Researcher: One aspartate in a loop of the target has a serine, an arginine and another aspartate from the binder gathered around it. The target is aminodeoxychorismate lyase from Gallaecimonas, and the binder is a nanobody.

The target sequence is: MLSLEPYPSRLQYGDGHFTTVRVSAGLPVNWQAHQYRLDEACARLAMAPIDWQALTPAVMAEAKLQGQGGLKILVARAPGGRGYKPGPGENHIWLSRFAEPAHYPQWRQAGISLAQLPITLGSSPLLAGLKHCNRLEQVLAAQALIELNCDDGILLDESGHVVSAISANVFWFNDGKLHTPSLDKAGVQGTLRSQILAQSSVLVGRWGFDALLAADEVFITNALMGVVPVRRIEPKHFGDFSQTRSLINNLQL

The starting nanobody is: QVQLVESGGGLVQAGDSLRLSCAASGLILGLYFMGWFRQAPGREREFVASIAQNGITNYGTDSVKGRFAISRDNAKNTMYLQMNSLKPEDTAVYYCAAAFDGLSEESFRYWGQGTQVTVSS

A model of the two together, with the target as the first chain:
């Protein structure tokens, strides 16, 4: 298909970032955390600040219309400049409503299966932690997952260290201690990950895939799905989610 | 746009106390692993103290532990370093820094400009 229409934004360079907000009872869940994420991304990418007086009412209106589900906020740098050089101006912002995936309630209750993905994430310390628009690695990971007959998959970095699931952070319990990978070189700093780190004792470090196989309990998390336990990572089966459920209750996740 | 600004340094005598402050803007301090580092002239920068997102603290050497105390006030978006029983060897430029995690000095993404602490004998 040929198109002759111009691109209206700098998204052709992946020059933007986004957040996915869970909507419950017509309200955006953890709204302040999402505001902070977008503000931090704008600061790190040297983008214009967001005008929250203008944007917040629009978000609240879209959440009310959504009722229950998700809301994506996509922020692109203002057009202008030459080539990669950014111009001055206000960001271009899109709001998109969408339904919560139908399988998420069952995932939360029964747990999911994870595969080790054959795609590794590159090291990008400059951009690590940001939910930016340069997501081709995750697209290829999702494509690879199709052949693996699992609900999601674990991404490693080039050094063989666990980073995350495709669109979720990963945590695990071992000997009563909660662990999660460092995101200093790759991965997305999720809003629930930040909340868990702020409210509980978590060991942050670098581990190979075998740490997940040795774990007592594994779970993944993002803002939309909440906390989802893992029932299987071949050849390991996890039959006990009690520490994960206790964490959910204690932190009111 | 992210900025960490240290203050509270100065010239003091051995045995005195100082309190350093690190004011943050463009980030939420309580969502970061925060640290204090110092660098004396002609020396490598060294780790002094850290405070994790959940408030757990750590200290670089036994000579610092027990004399220095790191803390933060999330409402003011400010981190502090209380330095007691100061010694001439504590003389350095003190830097605050922020990271997503505290695995190594390389993990610290944002750095302040530093504040001078000078301890005379």
């Amino acid at each position: 298909m040929l198109s002759l229409e111009p691109y209206p934004s700098r998204l052709q360079y992946g020059d933007g970032h986004f957040t996915t907000v869970r909507v419950s009872a017509g309200l955006p869940v953890n709204w302040q955390a999402h505001q902070y994420r977008l503000d931090e991304a704008c600061a790190r990418l040297a983008m214009a600040p967001i005008d929250w007086q203008a944007l917040t009412p629009a978000v609240m209106a879209e959440a009310k219309l959504q009722g229950q589900g998700g809301l994506k906020i996509l922020v692109a740098r203002a057009p202008g400049g030459r080539g990669y050089k950014p111009g001055p101006g206000e960001n271009h912002i899109w709001l998109s409503r969408f339904a919560e995936p139908a399988h998420y309630p069952q995932w939360r209750q029964a747990g999911i299966s994870l595969a080790q993905l054959p795609i590794t994430l590159g090291s990008s310390p400059l951009l690590a932690g940001l939910k930016h628009c340069n997501r081709l690695e995750q697209v290829l990971a999702a494509q690879a997952l199709i052949e693996l007959n699992c609900d999601d998959g674990i991404l490693l970095d080039e050094s063989g260290h666990v980073v995350s699931a495709i669109s979720a952070n990963v945590f695990w319990f071992n000997d009563g201690k909660l662990h999660t990978p460092s995101l200093d070189k790759a991965g997305v700093q999720g809003t629930l990950r930040s909340q868990i780190l702020a409210q509980s004792s978590v060991l942050v470090g670098r581990w190979g895939f075998d740490a997940l196989l040795a774990a007592d309990e594994v779970f993944i998390t993002n803002a939309l799905m909440g906390v989802v336990p893992v029932r299987r990572i071949e050849p390991k089966h996890f039959g006990d989610f009690s520490q994960t459920r206790s964490l959910i209750n204690n932190l009111q996740l | 746009q992210v900025q960490l600004v240290e203050s509270g340094g100065g010239l003091v005598q051995a045995g005195d106390s100082l309190r350093l402050s690190c004011a943050a803007s463009g980030l939420i301090l309580g969502l970061y692993f925060m640290g204090w580092f110092r660098q004396a002239p002609g020396r490598e920068r060294e780790f002094v103290a850290s405070i994790a997102q959940n408030g757990i603290t750590n200290y670089g050497t036994d000579s610092v532990k027990g004399r220095f105390a790191i803390s933060r006030d999330n409402a003011k978006n400010t981190m502090y370093l209380q330095m007691n029983s100061l010694k001439p060897e504590d003389t350095a430029v003190y830097y605050c820094a922020a990271a997503f995690d505290g695995l190594s000095e390389e993990s610290f993404r944002y750095w302040g400009q530093g504040t001078q602490v000078t301890v005379s004998s």

How should I read the comparisons?

Modeller: All structures and binding effects here are computed, and only experiments could confirm them. Each trial makes a swap in the incumbent, the best design so far. Numbering is sequential along each chain, with no antibody scheme. The aspartate you mention is the target's Asp184.

Researcher: What happens with Phe100 to Arg? This CDR3 ring rests against the target's Gly129 and Gln189.

Modeller: The swap is predicted to be damaging. The variant has no reliable pose, so its contacts are unknown. A flexible, charged chain may be a poor substitute for a flat ring against these loops.

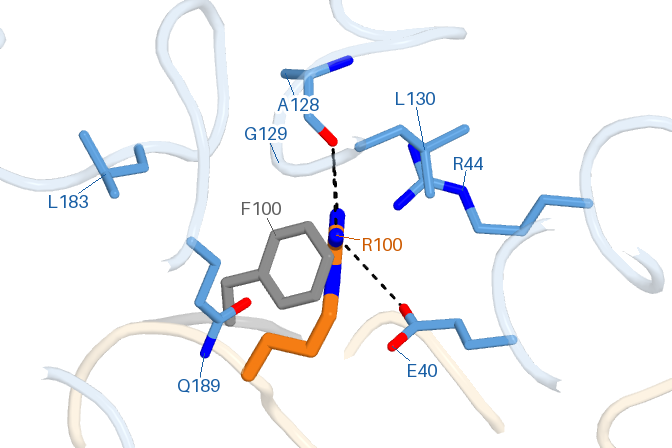
Phe100 to Arg near the target's Gly129 and Gln189, with the old side chain gray, the new one orange and target residues blue. Dashes in these pictures mark polar contacts in a single prediction; the description keeps to bonds found in a majority of the models.

Researcher: And Arg109 to Phe, also in CDR3? The arginine hydrogen-bonds to the target's backbone at Pro125 and Asp184, but lies near the like charge of its Arg44.

Modeller: Predicted affinity decreases, and no clear binding arrangement emerges. Phenylalanine removes the charge conflict, but its rigid ring may fit poorly between the target's loops.

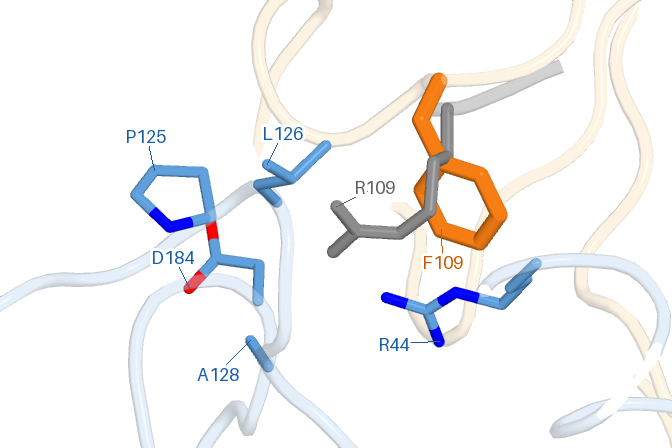
Arg109 to Phe, with the target's Arg44, Pro125 and Asp184.

Researcher: In CDR1, Tyr32 lies against the target's helical Glu40 and hydrogen-bonds to it. What about Tyr32 to Val?

Modeller: That is expected to hurt. The placement is too uncertain to read, but valine is short and has no hydroxyl, so it probably cannot replace either interaction.

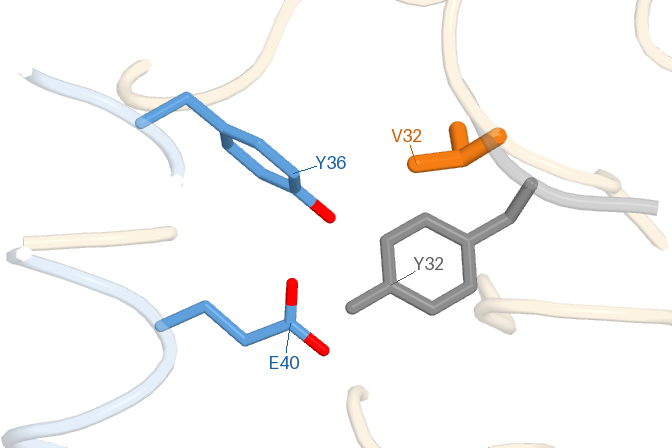
Tyr32 to Val, with the target's Tyr36 and Glu40.

Researcher: CDR3's Asp101 hydrogen-bonds to the target's Ser182 and packs against Ser182 and Val204, close to the negative Asp184. How does Asp101 to Asn fare?

Modeller: The modelled interaction gets weaker, with no dependable pose. Removing a repulsion while keeping the shape sounds attractive, but the carboxylate may be the better hydrogen-bond acceptor for that serine.

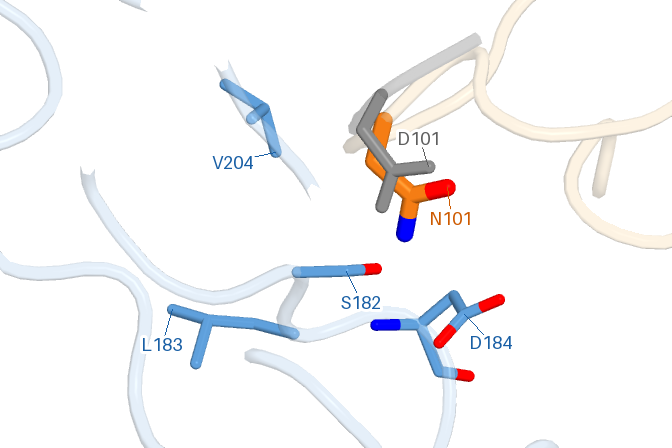
Asp101 to Asn, laid onto the incumbent's pose beside the target's Ser182, Asp184 and Val204.

Researcher: Ser107, in the same loop, hydrogen-bonds to the target's Asp184. What does Ser107 to Asp do?

Modeller: It is predicted to be deleterious. The variant cannot be placed with confidence, though trading a hydrogen-bond donor for a negative charge beside another carboxylate is a plausible cause.

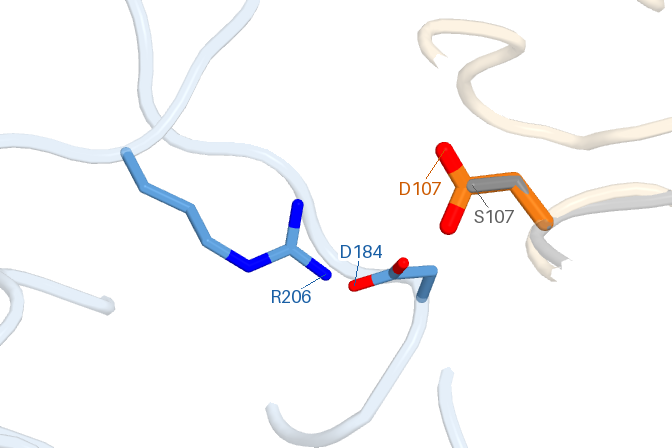
Ser107 to Asp, laid onto the incumbent's pose with the target's Asp184 and Arg206.

Researcher: What about Tyr32 to Gln, at the position that packs and bonds with the target's Glu40?

Modeller: Predicted affinity falls, and the pose is unresolved. Glutamine can donate a hydrogen bond, so polarity alone seems insufficient. Tyrosine's reach and rigid face probably matter too.

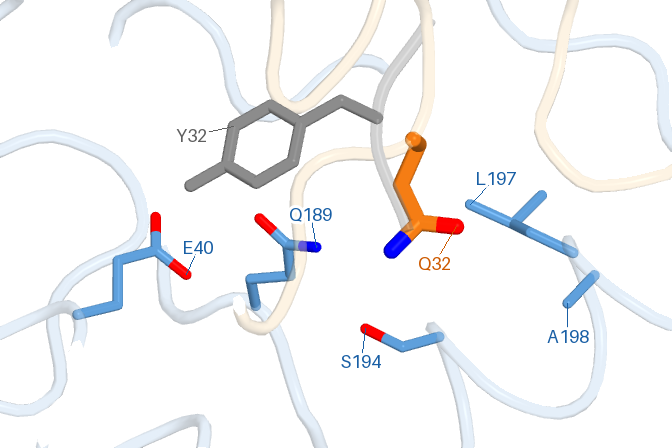
Tyr32 to Gln, laid onto the incumbent's pose with the target's Glu40, Gln189 and Leu197.

Researcher: And Phe100 to Val, replacing the ring against the target's Gly129 and Gln189?

Modeller: This swap is expected to hurt, and it yields no trustworthy pose. Valine is hydrophobic but much smaller, which suggests the site needs the ring's breadth as well as its nonpolar character.

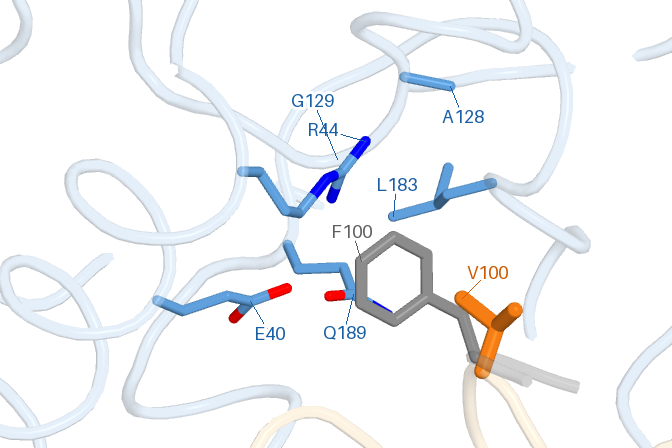
Phe100 to Val, with the target's Ala128, Gly129 and Gln189.

Researcher: How about Arg109 to Met, where the arginine bonds to the target's backbone at Pro125 and Asp184?

Modeller: It is predicted to be neutral, and the incumbent stays. Methionine only grazes the target's Arg44 and loses the backbone bonds. Relief from charge repulsion may offset that loss, provided the chain is slender and flexible, as phenylalanine is not.

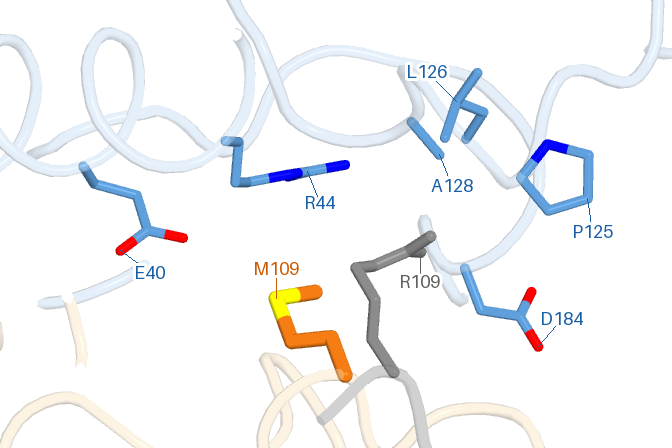
Arg109 to Met, with the target's Arg44, Pro125 and Asp184.

Researcher: Then Arg109 to Ile, replacing those same backbone bonds and the charge near the target's Arg44?

Modeller: Here the modelled interaction gets weaker, and the binder has no settled placement. Isoleucine is uncharged like methionine but branches near the backbone, so shape is the likelier explanation.

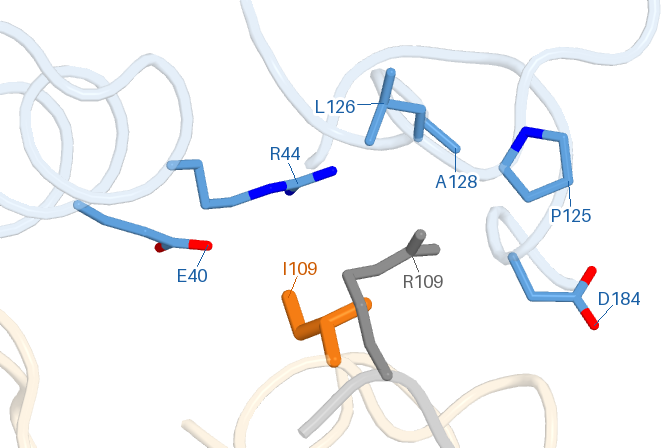
Arg109 to Ile, with the target's Arg44, Pro125 and Asp184.

Researcher: Leu103 in CDR3 leans on the target's Arg206. What is the outcome of Leu103 to Met?

Modeller: The swap is predicted to be damaging. There is no reliable pose, and the original contact does not explain why so conservative a change costs anything.

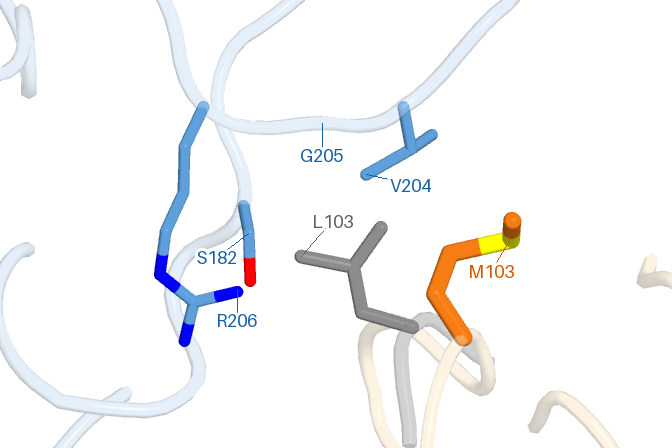
Leu103 to Met, laid onto the incumbent's pose near the target's Gly205 and Arg206.

Researcher: Ile28 in CDR1 packs against Tyr36 on a target helix. What about Ile28 to Tyr?

Modeller: Predicted affinity increases by a large margin, and this becomes the incumbent. The new ring still packs against the target's Tyr36, and also touches and hydrogen-bonds to its Asp39. Elsewhere, the binder's Leu31 now meets Tyr36, and its framework Gln1 forms a backbone-to-backbone hydrogen bond with the target's Ala43. A larger ring with a polar tip probably seats this side of the nanobody better along the helix.

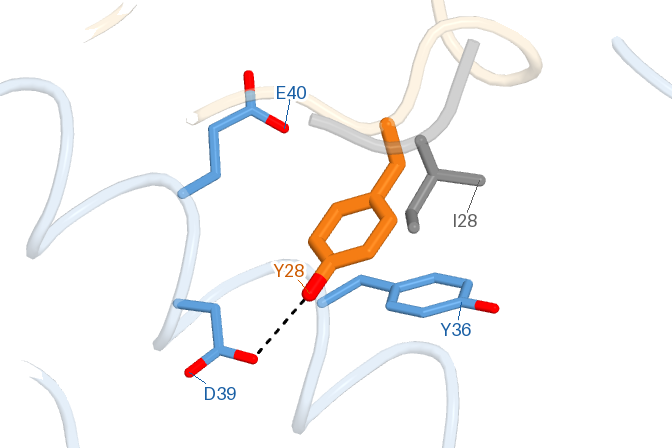
Ile28 to Tyr, with the target's Tyr36, Asp39 and Glu40.

Researcher: With Tyr28 carried forward, what does Leu31 to Tyr do to that CDR1 contact with the target's Tyr36?

Modeller: It is predicted to be advantageous, so the incumbent now carries both swaps. Tyr31 packs against the target's Ala33, Tyr36 and Ser194, and makes a hydrogen bond involving backbone with its Gln189. The binder's Asn54 loses its packing against the target's Ala198, but the ring's wider coverage of the helical surface seems to outweigh that.

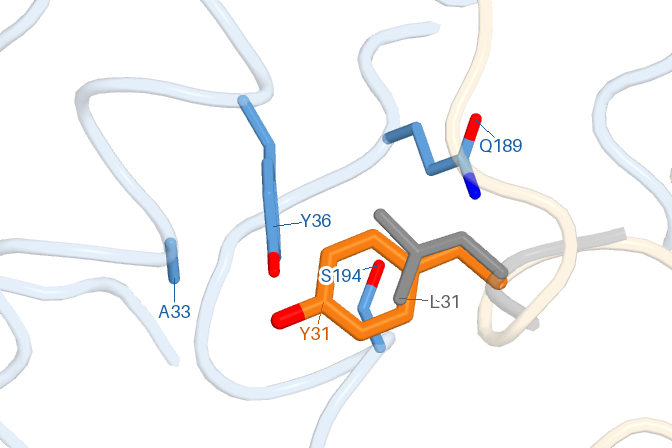
Leu31 to Tyr, with the target's Ala33, Tyr36, Gln189 and Ser194.

Researcher: What about Asp101 to Tyr? In this incumbent, the aspartate bonds to the target's Ser182 and touches Val204, still near Asp184.

Modeller: Predicted affinity decreases sharply, and no credible pose remains. The ring may be too bulky here. Since asparagine also does worse, this spot appears to favor a small carboxylate despite the neighboring charge.

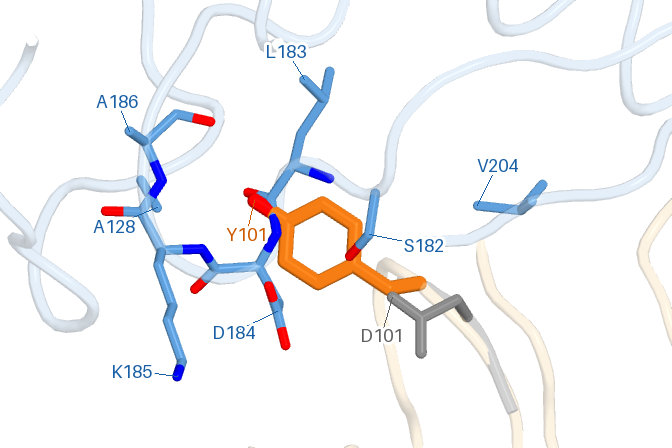
Asp101 to Tyr, laid onto the incumbent's pose with the target's Ser182, Asp184 and Val204.

Researcher: How does Phe100 to Arg fare in this background? The ring now contacts the target's Ala128, Gly129, Leu183, Asp184 and Gln189.

Modeller: It is again predicted to be deleterious. Arginine forms a salt bridge with the target's Glu40, but approaches its positive Arg44 and keeps only Gln189 of the ring's packing partners. The binder also loses Tyr31's bond to Gln189, Asn54's backbone bond to Leu197 and Leu103's packing on Arg206. The salt bridge apparently cannot repay the lost fit.

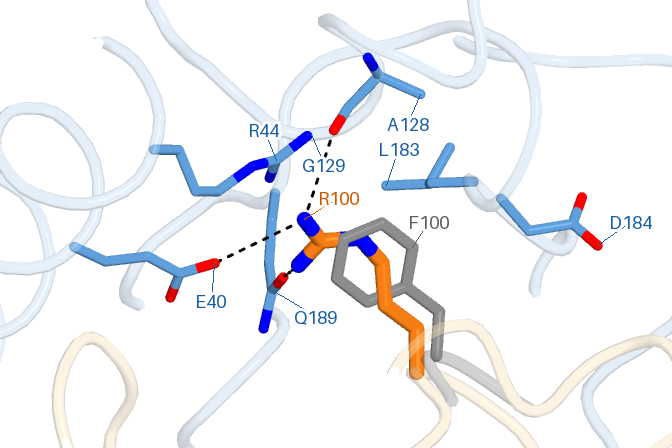
Phe100 to Arg, with the target's Glu40, Arg44, Gly129 and Gln189.

Researcher: And Tyr32 to Asn, where the tyrosine still packs and bonds with the target's Glu40?

Modeller: The modelled interaction gets weaker. Asparagine scarcely reaches Glu40. The binder's Tyr31 gains contact with the target's Ala198, but Asn54 loses its backbone bond to Leu197, and Phe100 no longer packs against Leu183 or Asp184. Together with valine and glutamine, this suggests Tyr32 helps position the other loops.

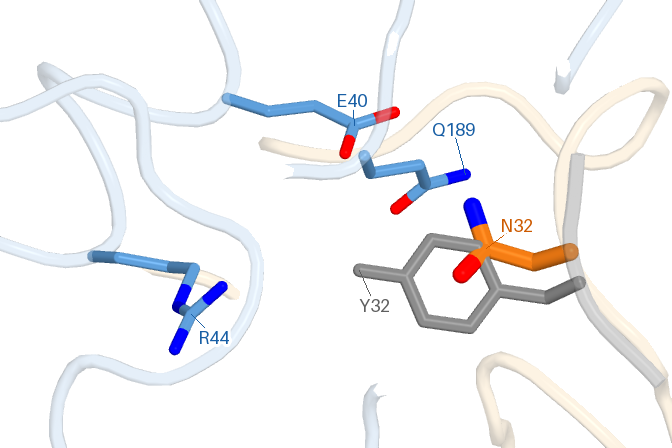
Tyr32 to Asn, with the target's Glu40, Arg44 and Gln189.

Researcher: Asn54 in CDR2 packs against the target's Ser200 and hydrogen-bonds to its backbone, besides bonding backbone to backbone with Leu197. What about Asn54 to Ala?

Modeller: It is expected to hurt. Alanine keeps the Leu197 bond and the Ser200 packing but loses the hydrogen bond to Ser200, and the binder's Phe100 loses contact with the target's Ala128. The missing side-chain bond is the likely cause.

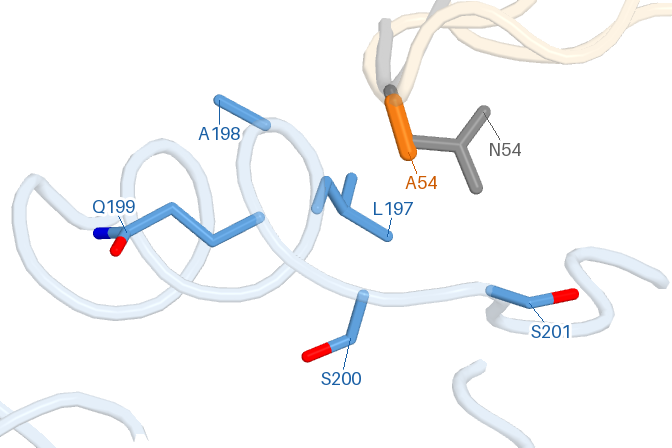
Asn54 to Ala, with the target's Leu197, Ala198 and Ser200.

Researcher: Which design comes out best overall?

Modeller: The one carrying Ile28 to Tyr and Leu31 to Tyr. Its predicted binding is far better than the start's, and its modelled interface is confident.

Its sequence is: QVQLVESGGGLVQAGDSLRLSCAASGLYLGYYFMGWFRQAPGREREFVASIAQNGITNYGTDSVKGRFAISRDNAKNTMYLQMNSLKPEDTAVYYCAAAFDGLSEESFRYWGQGTQVTVSS

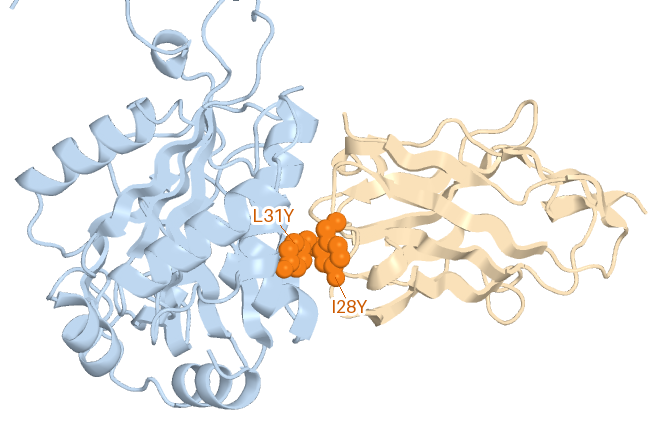
The whole final complex, with the target pale blue, the binder pale orange and the side chains that differ from the start as orange spheres.

Researcher: So what does this target want from a binder?

Modeller: The predictions favor aromatic coverage of its helices by CDR1: Tyr28 and Tyr31 against the target's Tyr36, and Tyr32 packing and bonding with its Glu40. Tyr28's hydrogen bond to Asp39 is absent from the final model, so the packing is the firmer lesson. In CDR2, they favor Asn54's amide bonding to the target's backbone at Ser200.

In CDR3, they favor a broad nonpolar ring at 100 against the target's loops, a small carboxylate at 101 facing its Ser182, and leucine over methionine at 103 beside its Arg206. Position 109 suits a long, unbranched chain, either arginine or methionine.

They argue against replacing the rings at 32 and 100 with smaller or more flexible chains, adding bulk at 101, putting a negative charge at 107, or using a ring or an early branch at 109. Removing a like charge or adding a salt bridge does not by itself improve predicted binding here, and the side chain probably has to fit as well.